Redesigning an antibody against the Barwin domain of pro-hevein

The starting design is an antibody Fv that rests both its chains, VH and VL, against the Barwin domain of pro-hevein from Hevea brasiliensis. Every structure and change in binding described here is predicted, not measured.

Target sequence: GSASNVLATYHLYNSQDHGWDLNAASAYCSTWDANKPYSWRSKYGWTAFCGPVGAHGQSSCGKCLSVTNTGTGAKTTVRIVDQCSNGGLDLDVNVFRQLDTDGKGYERGHITVNYQFVDCGD

Starting design: VH: QVQLVQSGAEVKKPGASVKVSCKASGYTLDLSIFHWVRQAPGQGLEWMGRIITALPDTKYAPRLQDRVTMTRDTSTSTVYMELSSLRSEDTAVYYCARPGISMRDLGFYWGQGTTVTVSS VL: DVVMTQSPLSLPVTLGQPASISCKSSQSLVDSDGFDDVNWFQQRPGQSPRRLIYEASNRDSGVPDRFSGSGSGTDFTLKISRVEAEDVGVYYCMQTHLIPYTFGQGTRLEIK

The two are predicted to dock like this:
């Protein structure tokens, strides 16, 4: 599934500082994915998911999204580790800044993205 | 619910410094953007600067950058604004403000304001 | 610095009637994502400001739908469809496009 023109905000997960530990980051998906190998947990940057296309909650935990900033064209792959309630994505701040190449989204607090569910390759 | 509680009113002499605190409660201080805005008596609003607390990353209004410092203490969920070399025209109510920047918290919060009076 | 010019500066309104406040910027406020970097704030007497509108036209949570924002580029408008007694206060537009961020002079809304 895919969606266009979706709001994305950012959240500080401190993933590297926490050793990519889902419990330490208080991520929703930690209930099911906390014991995944380090290579799985650290393969992609993290996001919360509550977008208009795709199941919310447990059934989307661990899935991957290809995310494109519609304004800048920047693209990356993220893993869903968390939930949210405002109809979009809440990207780890490092992923967000990677997509926000002109810095305007970071100062504004959000960007507009397209996303597509993709195979994580693991 | 997030509340921003600022420190109490201050009376200062010209040339002194003032440090105003803004404590966030209801959520732990994580990546947040705090703005400082002041309002002289009977006047409009003037943006002083902002701090992004996680890094931290500060940007100040150029008119004030030689005299203003913004800091944070993540252990107490508090941000600070210090203004040095005070002048009478610095007499104002000083506000901290936190725009929502997360799907978890889209609110926009203001502190109650701190009156700083600079007089000889 | 981006100059934000509000008009009128004083706005007496009969209760129940519409009100309109204009804000003009000295340069375009459209960012690379197509958003207008303009906010509107209300400050009731003796209170801290409150954001009403962000990105020129989006109402903040909890703001009554009698408030609306419009405009793009350099010309922005805040409208109140039916003024109520609680709407008394000063209204400010604010640009967040370029540092330093700047406010308009304020528009004092009063019930006549």
């Amino acid at each position: 599934g895919s969606a266009s023109n979706v709001l994305a905000t950012y959240h500080l997960y401190n993933s590297q500082d926490h050793g990519w530990d889902l419990n330490a980051a208080s991520a929703y998906c930690s209930t099911w994915d906390a014991n995944k190998p380090y290579s799985w947990r650290s393969k992609y940057g993290w996001t919360a998911f509550c977008g208009p296309v795709g199941a919310h909650g447990q059934s989307s935990c661990g899935k991957c999204l290809s995310v494109t900033n519609t304004g800048t064209g920047a693209k990356t792959t993220v893993r869903i580790v968390d939930q949210c309630s405002n109809g979009g994505l809440d990207l780890d701040v490092n992923v967000f800044r990677q997509l926000d190449t002109d810095g305007k989204g970071y100062e504004r607090g959000h960007i507009t993205v397209n996303y597509q569910f993709v195979d994580c390759g693991d | 619910q997030v509340q921003l509680v600022q420190s109490g009113a201050e009376v200062k002499k010209p040339g002194a410094s003032v440090k105003v605190s803004c404590k966030a409660s209801g959520y732990t201080l994580d990546l947040s953007i705090f703005h400082w805005v002041r309002q002289a008596p009977g006047q409009g609003l003037e943006w002083m600067g902002r701090i992004i607390t996680a890094l931290p990353d500060t940007k100040y209004a150029p008119r004030l950058q030689d005299r203003v410092t913004m800091t944070r203490d993540t252990s107490t969920s508090t941000v600070y604004m210090e203004l040095s070399s005070l002048r009478s025209e610095d007499t104002a109510v000083y506000y901290c403000a936190r725009p929502g920047i997360s799907m978890r918290d889209l609110g926009f919060y203001w502190g109650q304001g701190t009156t700083v009076t600079v007089s000889s | 610095d981006v100059v934000m010019t509000q008009s009128p500066l004083s706005l007496p309104v009969t209760l129940g009637q519409p009100a309109s406040i204009s804000c003009k910027s000295s340069q375009s406020l459209v960012d690379s994502d197509g958003f207008d970097d303009v906010n509107w704030f209300q400050q009731r007497p003796g209170q801290s400001p409150r954001r009403l509108i962000y990105e020129a036209s989006n109402r903040d949570s909890g703001v009554p739908d009698r408030f609306s924002g419009s405009g793009s580029g350099t010309d922005f408008t805040l409208k109140i469809s039916r003024v109520e007694a609680e709407d008394v206060g000063v209204y400010y537009c604010m640009q967040t496009h370029l540092i330093p961020y700047t406010f308009g002079q304020g528009t004092r809304l009063e019930i006549k």

Numbering runs sequentially along each chain. Antibody residues carry a VH or VL label, and unlabelled residues are the target's.

VH L31 lies on a hydrophobic patch of Y10, L12 and V93, while VH I52 meets Y106. Salt bridges link VH R50 to E107, VH R104 to D82 and D90, and VL D31 and VL D33 to R108. Each variant is compared with the parent sequence, the best design so far.

Problem: VH L31 covers the hydrophobic patch, VH R104 holds H11 and two aspartates, and VL F35 leans on R108 and H110. What do VH L31W, VH R104H and VL F35E do?

Solution: The variant ranks about level, so the parent sequence stays. Its pose is too uncertain to show where the new side chains go.

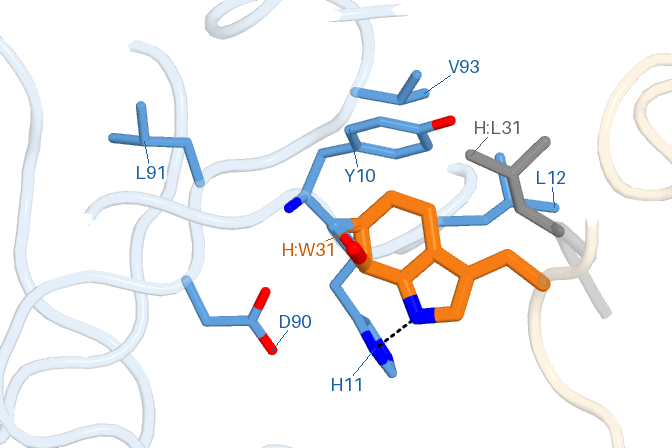
VH L31W near Y10, L12 and V93, with the old side chain gray, the new one orange and target residues blue. These views use one predicted model apiece and draw its polar contacts as dashes; the text goes by what most predictions agree on, which may be fewer bonds.

Problem: VH L55 grazes R97 and Y106, and VL E55 hydrogen-bonds to H110. How do VH L55N and VL E55S fare?

Solution: They are expected to reduce affinity and are dropped. Serine may be too short to reach H110, though no reliable pose confirms this.

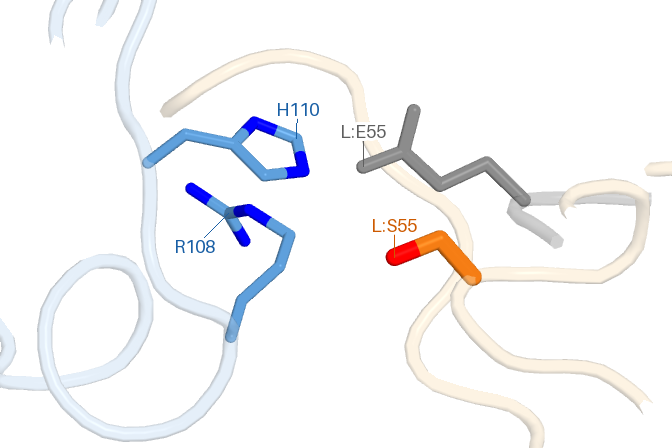
VL E55S beside R108 and H110.

Problem: VH I33 skims Y10, Y106 and E107, VH S102 skims T9 and Y10, and VL Y101 hydrogen-bonds to E107. What follows from VH I33Y, VH S102H and VL Y101R?

Solution: This variant scores below the parent sequence. With its placement unresolved, no single mutation can be blamed.

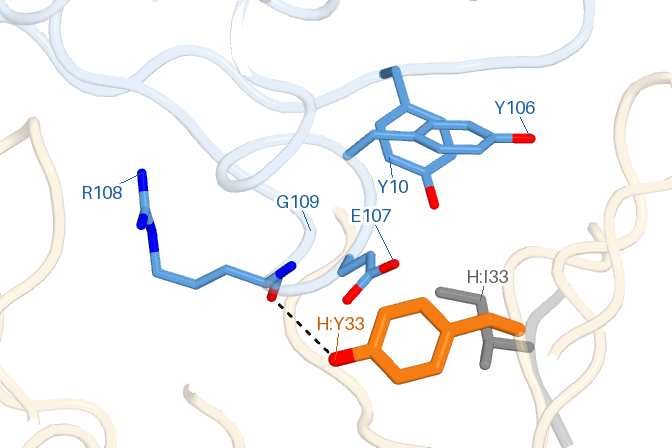
VH I33Y with Y10, Y106 and E107.

Problem: VH L31 sits on the hydrophobic patch, VH R104 pairs with D82 and D90, and VL D31 pairs with R108. What about VH L31Y, VH R104L and VL D31E?

Solution: Predicted affinity hardly moves, and the parent sequence stays. The antibody shifts: VH Y31 only brushes the target, VH L104 finds no lasting partner, and VL E31 pairs with K104 but approaches the like-charged D102. New packing elsewhere on Y10, H11 and Y106 may offset the lost salt bridges.

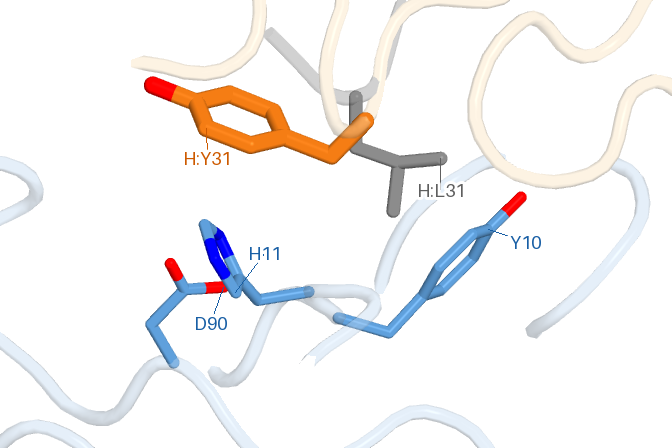
VH L31Y near Y10, H11 and D90, with the old antibody overlaid on the new pose.

Problem: VH I52 touches Y106, VH M103 lies across L7, T9 and N86, and VL Y101 bonds to E107. What happens with VH I52Y, VH M103S and VL Y101K?

Solution: The set is predicted to destabilize the complex, and it gives no dependable pose. Both variants that replace VL Y101 rank worse, hinting that a positive charge is no substitute for tyrosine, though neither isolates it.

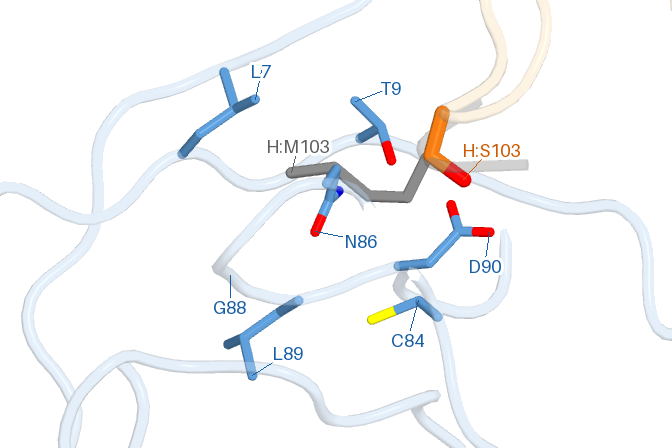
VH M103S near L7, T9 and N86.

Problem: VH L31 contacts the hydrophobic patch and VL D31 bridges to R108. What is the effect of VH L31W with VL D31W?

Solution: The ranking is essentially unchanged, and neither is kept. The geometry is too uncertain to say how the bulky rings are accommodated.

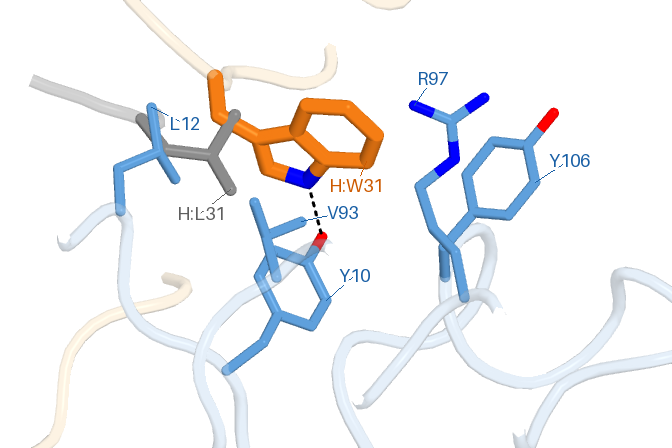
VH L31W among Y10, L12, V93 and Y106.

Problem: VH I33 scarcely reaches Y10, Y106 and E107, while VH I52 rests on Y106. How do VH I33F and VH I52F compare?

Solution: The modelled interface improves, and both enter the parent sequence. VH F33 presses against Y106 and E107, VH F52 stays on Y106, and VL Y101 gains packing on E107. The broad rings probably fill space that isoleucine leaves open.

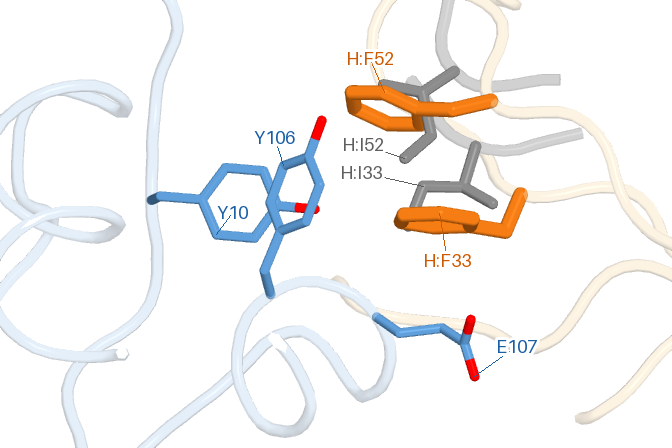
VH I33F and VH I52F with Y10, Y106 and E107.

Problem: VH I101 contacts Y10 and G109. VL D33 bonds to N69 and R108 but sits near the acidic D100 and D102. What do VH I101M and VL D33S change?

Solution: The variant scores about the same and is set aside. Methionine keeps Y10, while serine only skirts G71 and R108. Relief from charge repulsion may balance the lost salt bridge.

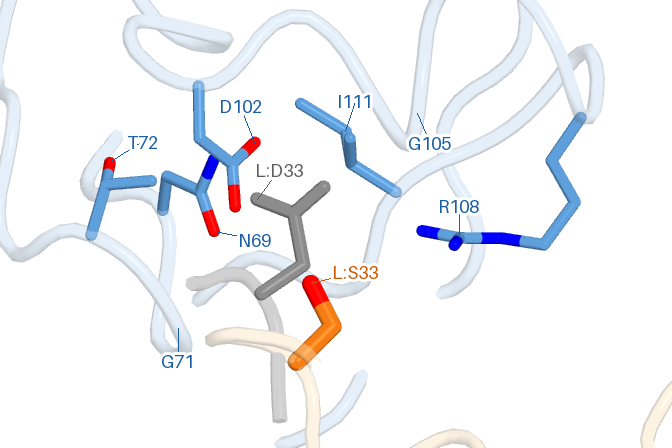
VL D33S near N69, G71, D102 and R108.

Problem: VH D57 lightly touches Y106, and VH I101 fits against Y10 and G109. Where do VH D57I and VH I101Y lead?

Solution: The variant ranks far worse, with no trustworthy pose. Tyrosine may be too large for the space beside G109, but losing the aspartate could also matter.

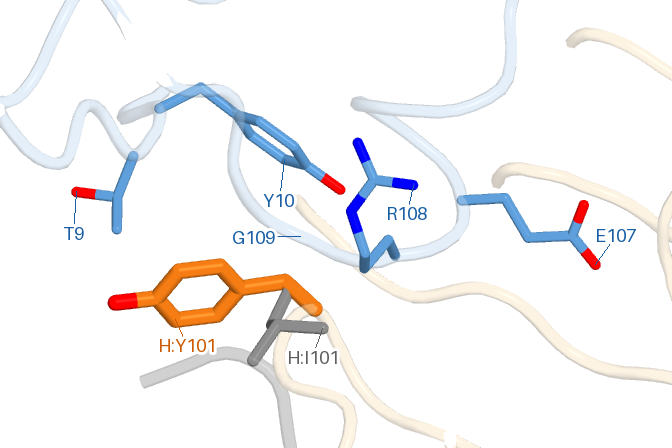
VH I101Y beside Y10, R108 and G109.

Problem: VH M103 now lies against N86, and VH L106 has no persistent target contact. What comes of VH M103P and VH L106R?

Solution: They are expected to enhance affinity slightly, and both are carried forward. Proline just reaches T9, arginine just reaches H110, and VH L31 loses some packing. These contacts do not explain the gain.

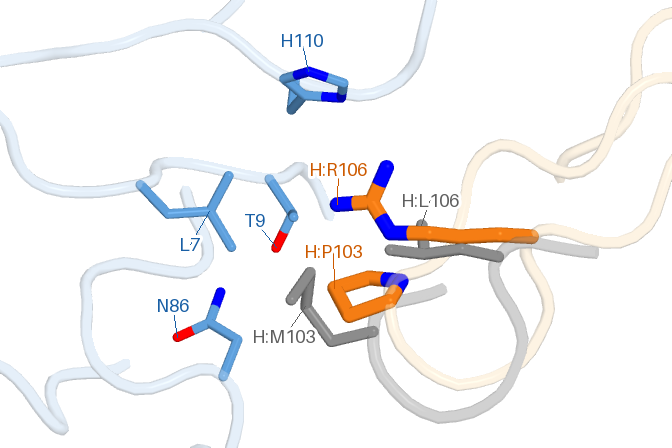
VH M103P and VH L106R with T9, N86 and H110.

Problem: VH A54 grazes L12, VH I101 meets R108 and G109, and VL D33 pairs with R108. What about VH A54L, VH I101M and VL D33S?

Solution: The modelled interface deteriorates. Leucine settles on L12 and methionine on Y10, but serine gives up the salt bridge, and VL backbone hydrogen bonds to D102 and K104 disappear. Those losses plausibly outweigh the added packing.

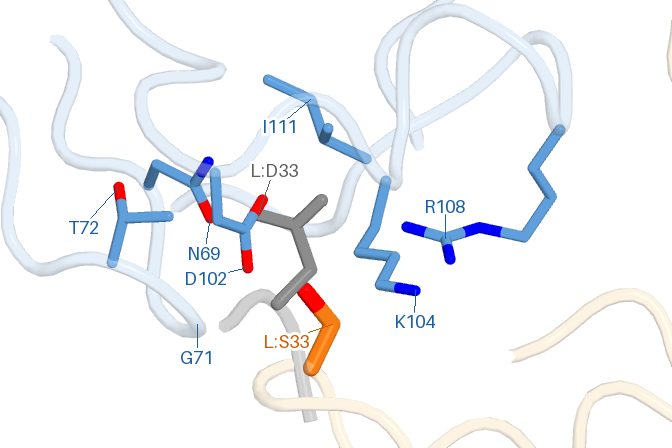
VL D33S among N69, G71 and R108.

Problem: VH A54 is at the edge of L12, and VH R104 no longer holds the target steadily. How do VH A54F and VH R104Y perform?

Solution: They score below the parent sequence. Phenylalanine covers L12 and V93, and tyrosine bonds to the S85 backbone. The cost may lie elsewhere, in lost contacts with D102, K104 and R108.

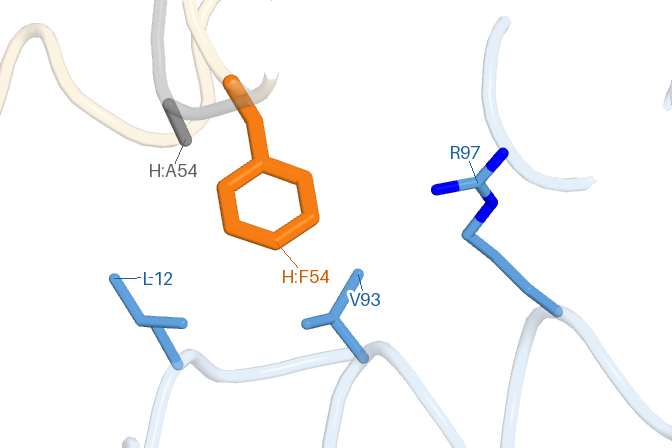
VH A54F near L12, V93 and R97.

Problem: VH I101 lies against R108 and G109, and VL F35 also flanks R108. What do VH I101L and VL F35S bring?

Solution: The pair is expected to reduce affinity. Leucine makes only glancing contacts and serine none that last, suggesting that R108 benefits from nonpolar neighbours as well as charge partners.

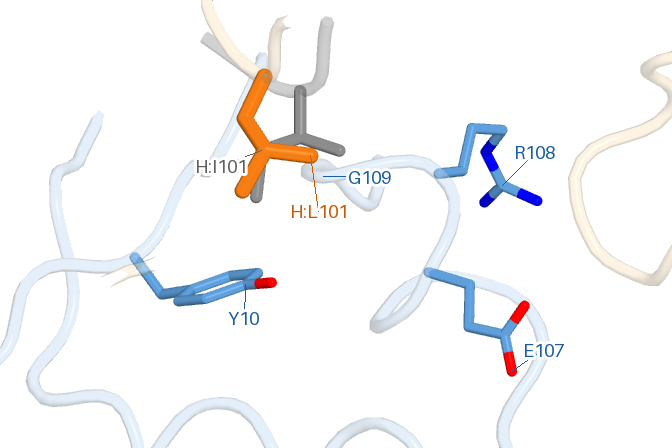
VH I101L with Y10, E107, R108 and G109.

Problem: VH A54 brushes L12, VH L55 rests on V93, and VL F35 rests on R108. What results from VH A54L, VH L55D and VL F35V?

Solution: Together they are predicted to stabilize the complex, and all join the parent sequence. VH L54 covers L12 and V93, VH D55 forms a salt bridge with R97, and VL V35 retains R108. Leucine seems to take over the hydrophobic patch while aspartate adds a charge pair. VH A54L also appears in a variant that ranks worse, so the credit belongs to the combination.

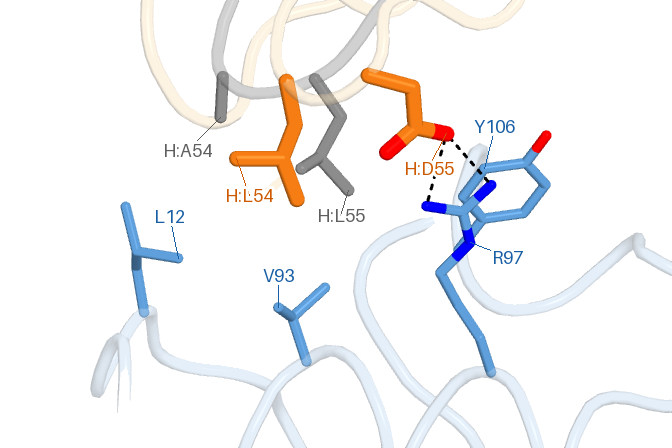
VH L55D and VH A54L beside L12, V93 and R97.

Problem: VH I101 now sits on Y10, while VL I99 has no stable target partner. What happens with VH I101M and VL I99H?

Solution: This variant ranks worse. Histidine hydrogen-bonds to E107, but methionine makes only loose contacts, VH R50 loses its bond to Y106, and VH L54 leaves V93. The new bond apparently cannot repay those losses.

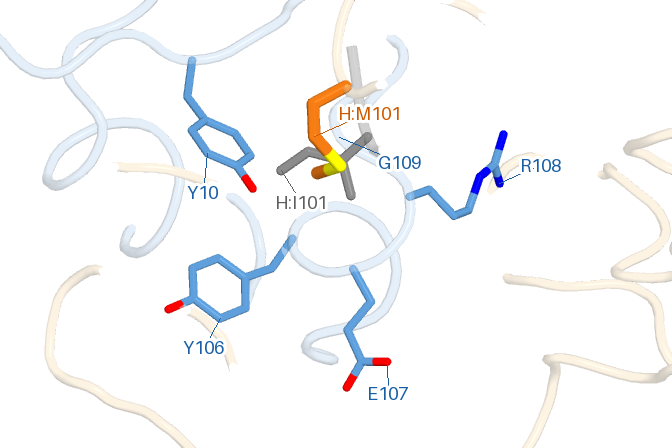
VH I101M near Y10, Y106 and E107.

The best design carries VH I33F, VH I52F, VH A54L, VH L55D, VH M103P, VH L106R and VL F35V. It ranks far better than the start, and its interface is predicted with moderate confidence.

Final design: VH: QVQLVQSGAEVKKPGASVKVSCKASGYTLDLSFFHWVRQAPGQGLEWMGRIFTLDPDTKYAPRLQDRVTMTRDTSTSTVYMELSSLRSEDTAVYYCARPGISPRDRGFYWGQGTTVTVSS VL: DVVMTQSPLSLPVTLGQPASISCKSSQSLVDSDGVDDVNWFQQRPGQSPRRLIYEASNRDSGVPDRFSGSGSGTDFTLKISRVEAEDVGVYYCMQTHLIPYTFGQGTRLEIK

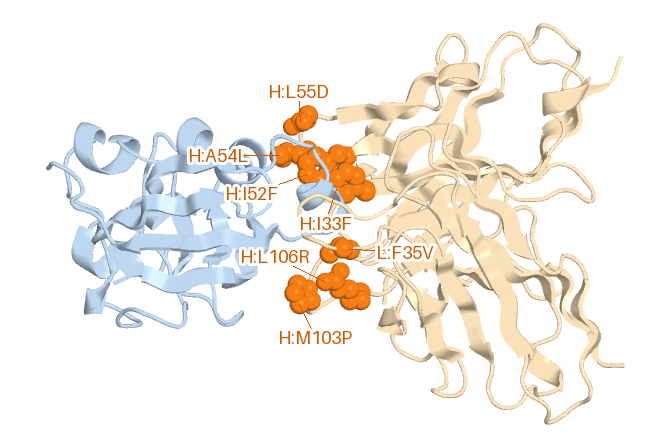
The final complex, with the target pale blue, the antibody pale orange and mutated side chains as orange spheres.

The predictions favor leucines at VH 31 and VH 54 over L12 and V93, and phenylalanines at VH 33 and VH 52 around Y106. Complementary polar groups surround this core: VH D55 and VH D57 pair with R97, VH R50 and VL Y101 hold E107, and VL D31 and VL D33 pair with R108, supported by a nonpolar side chain at VL 35.

They also favor keeping isoleucine at VH 101 against Y10, since no variant replacing it ranks better. The changes to avoid are tyrosine at VH 101, a positive charge at VL 101, serine at VL 35, and added bulk that costs hydrogen bonds to D102 and K104 with no new charge pair in return. Each of these lessons is inferred from mutations made in combination.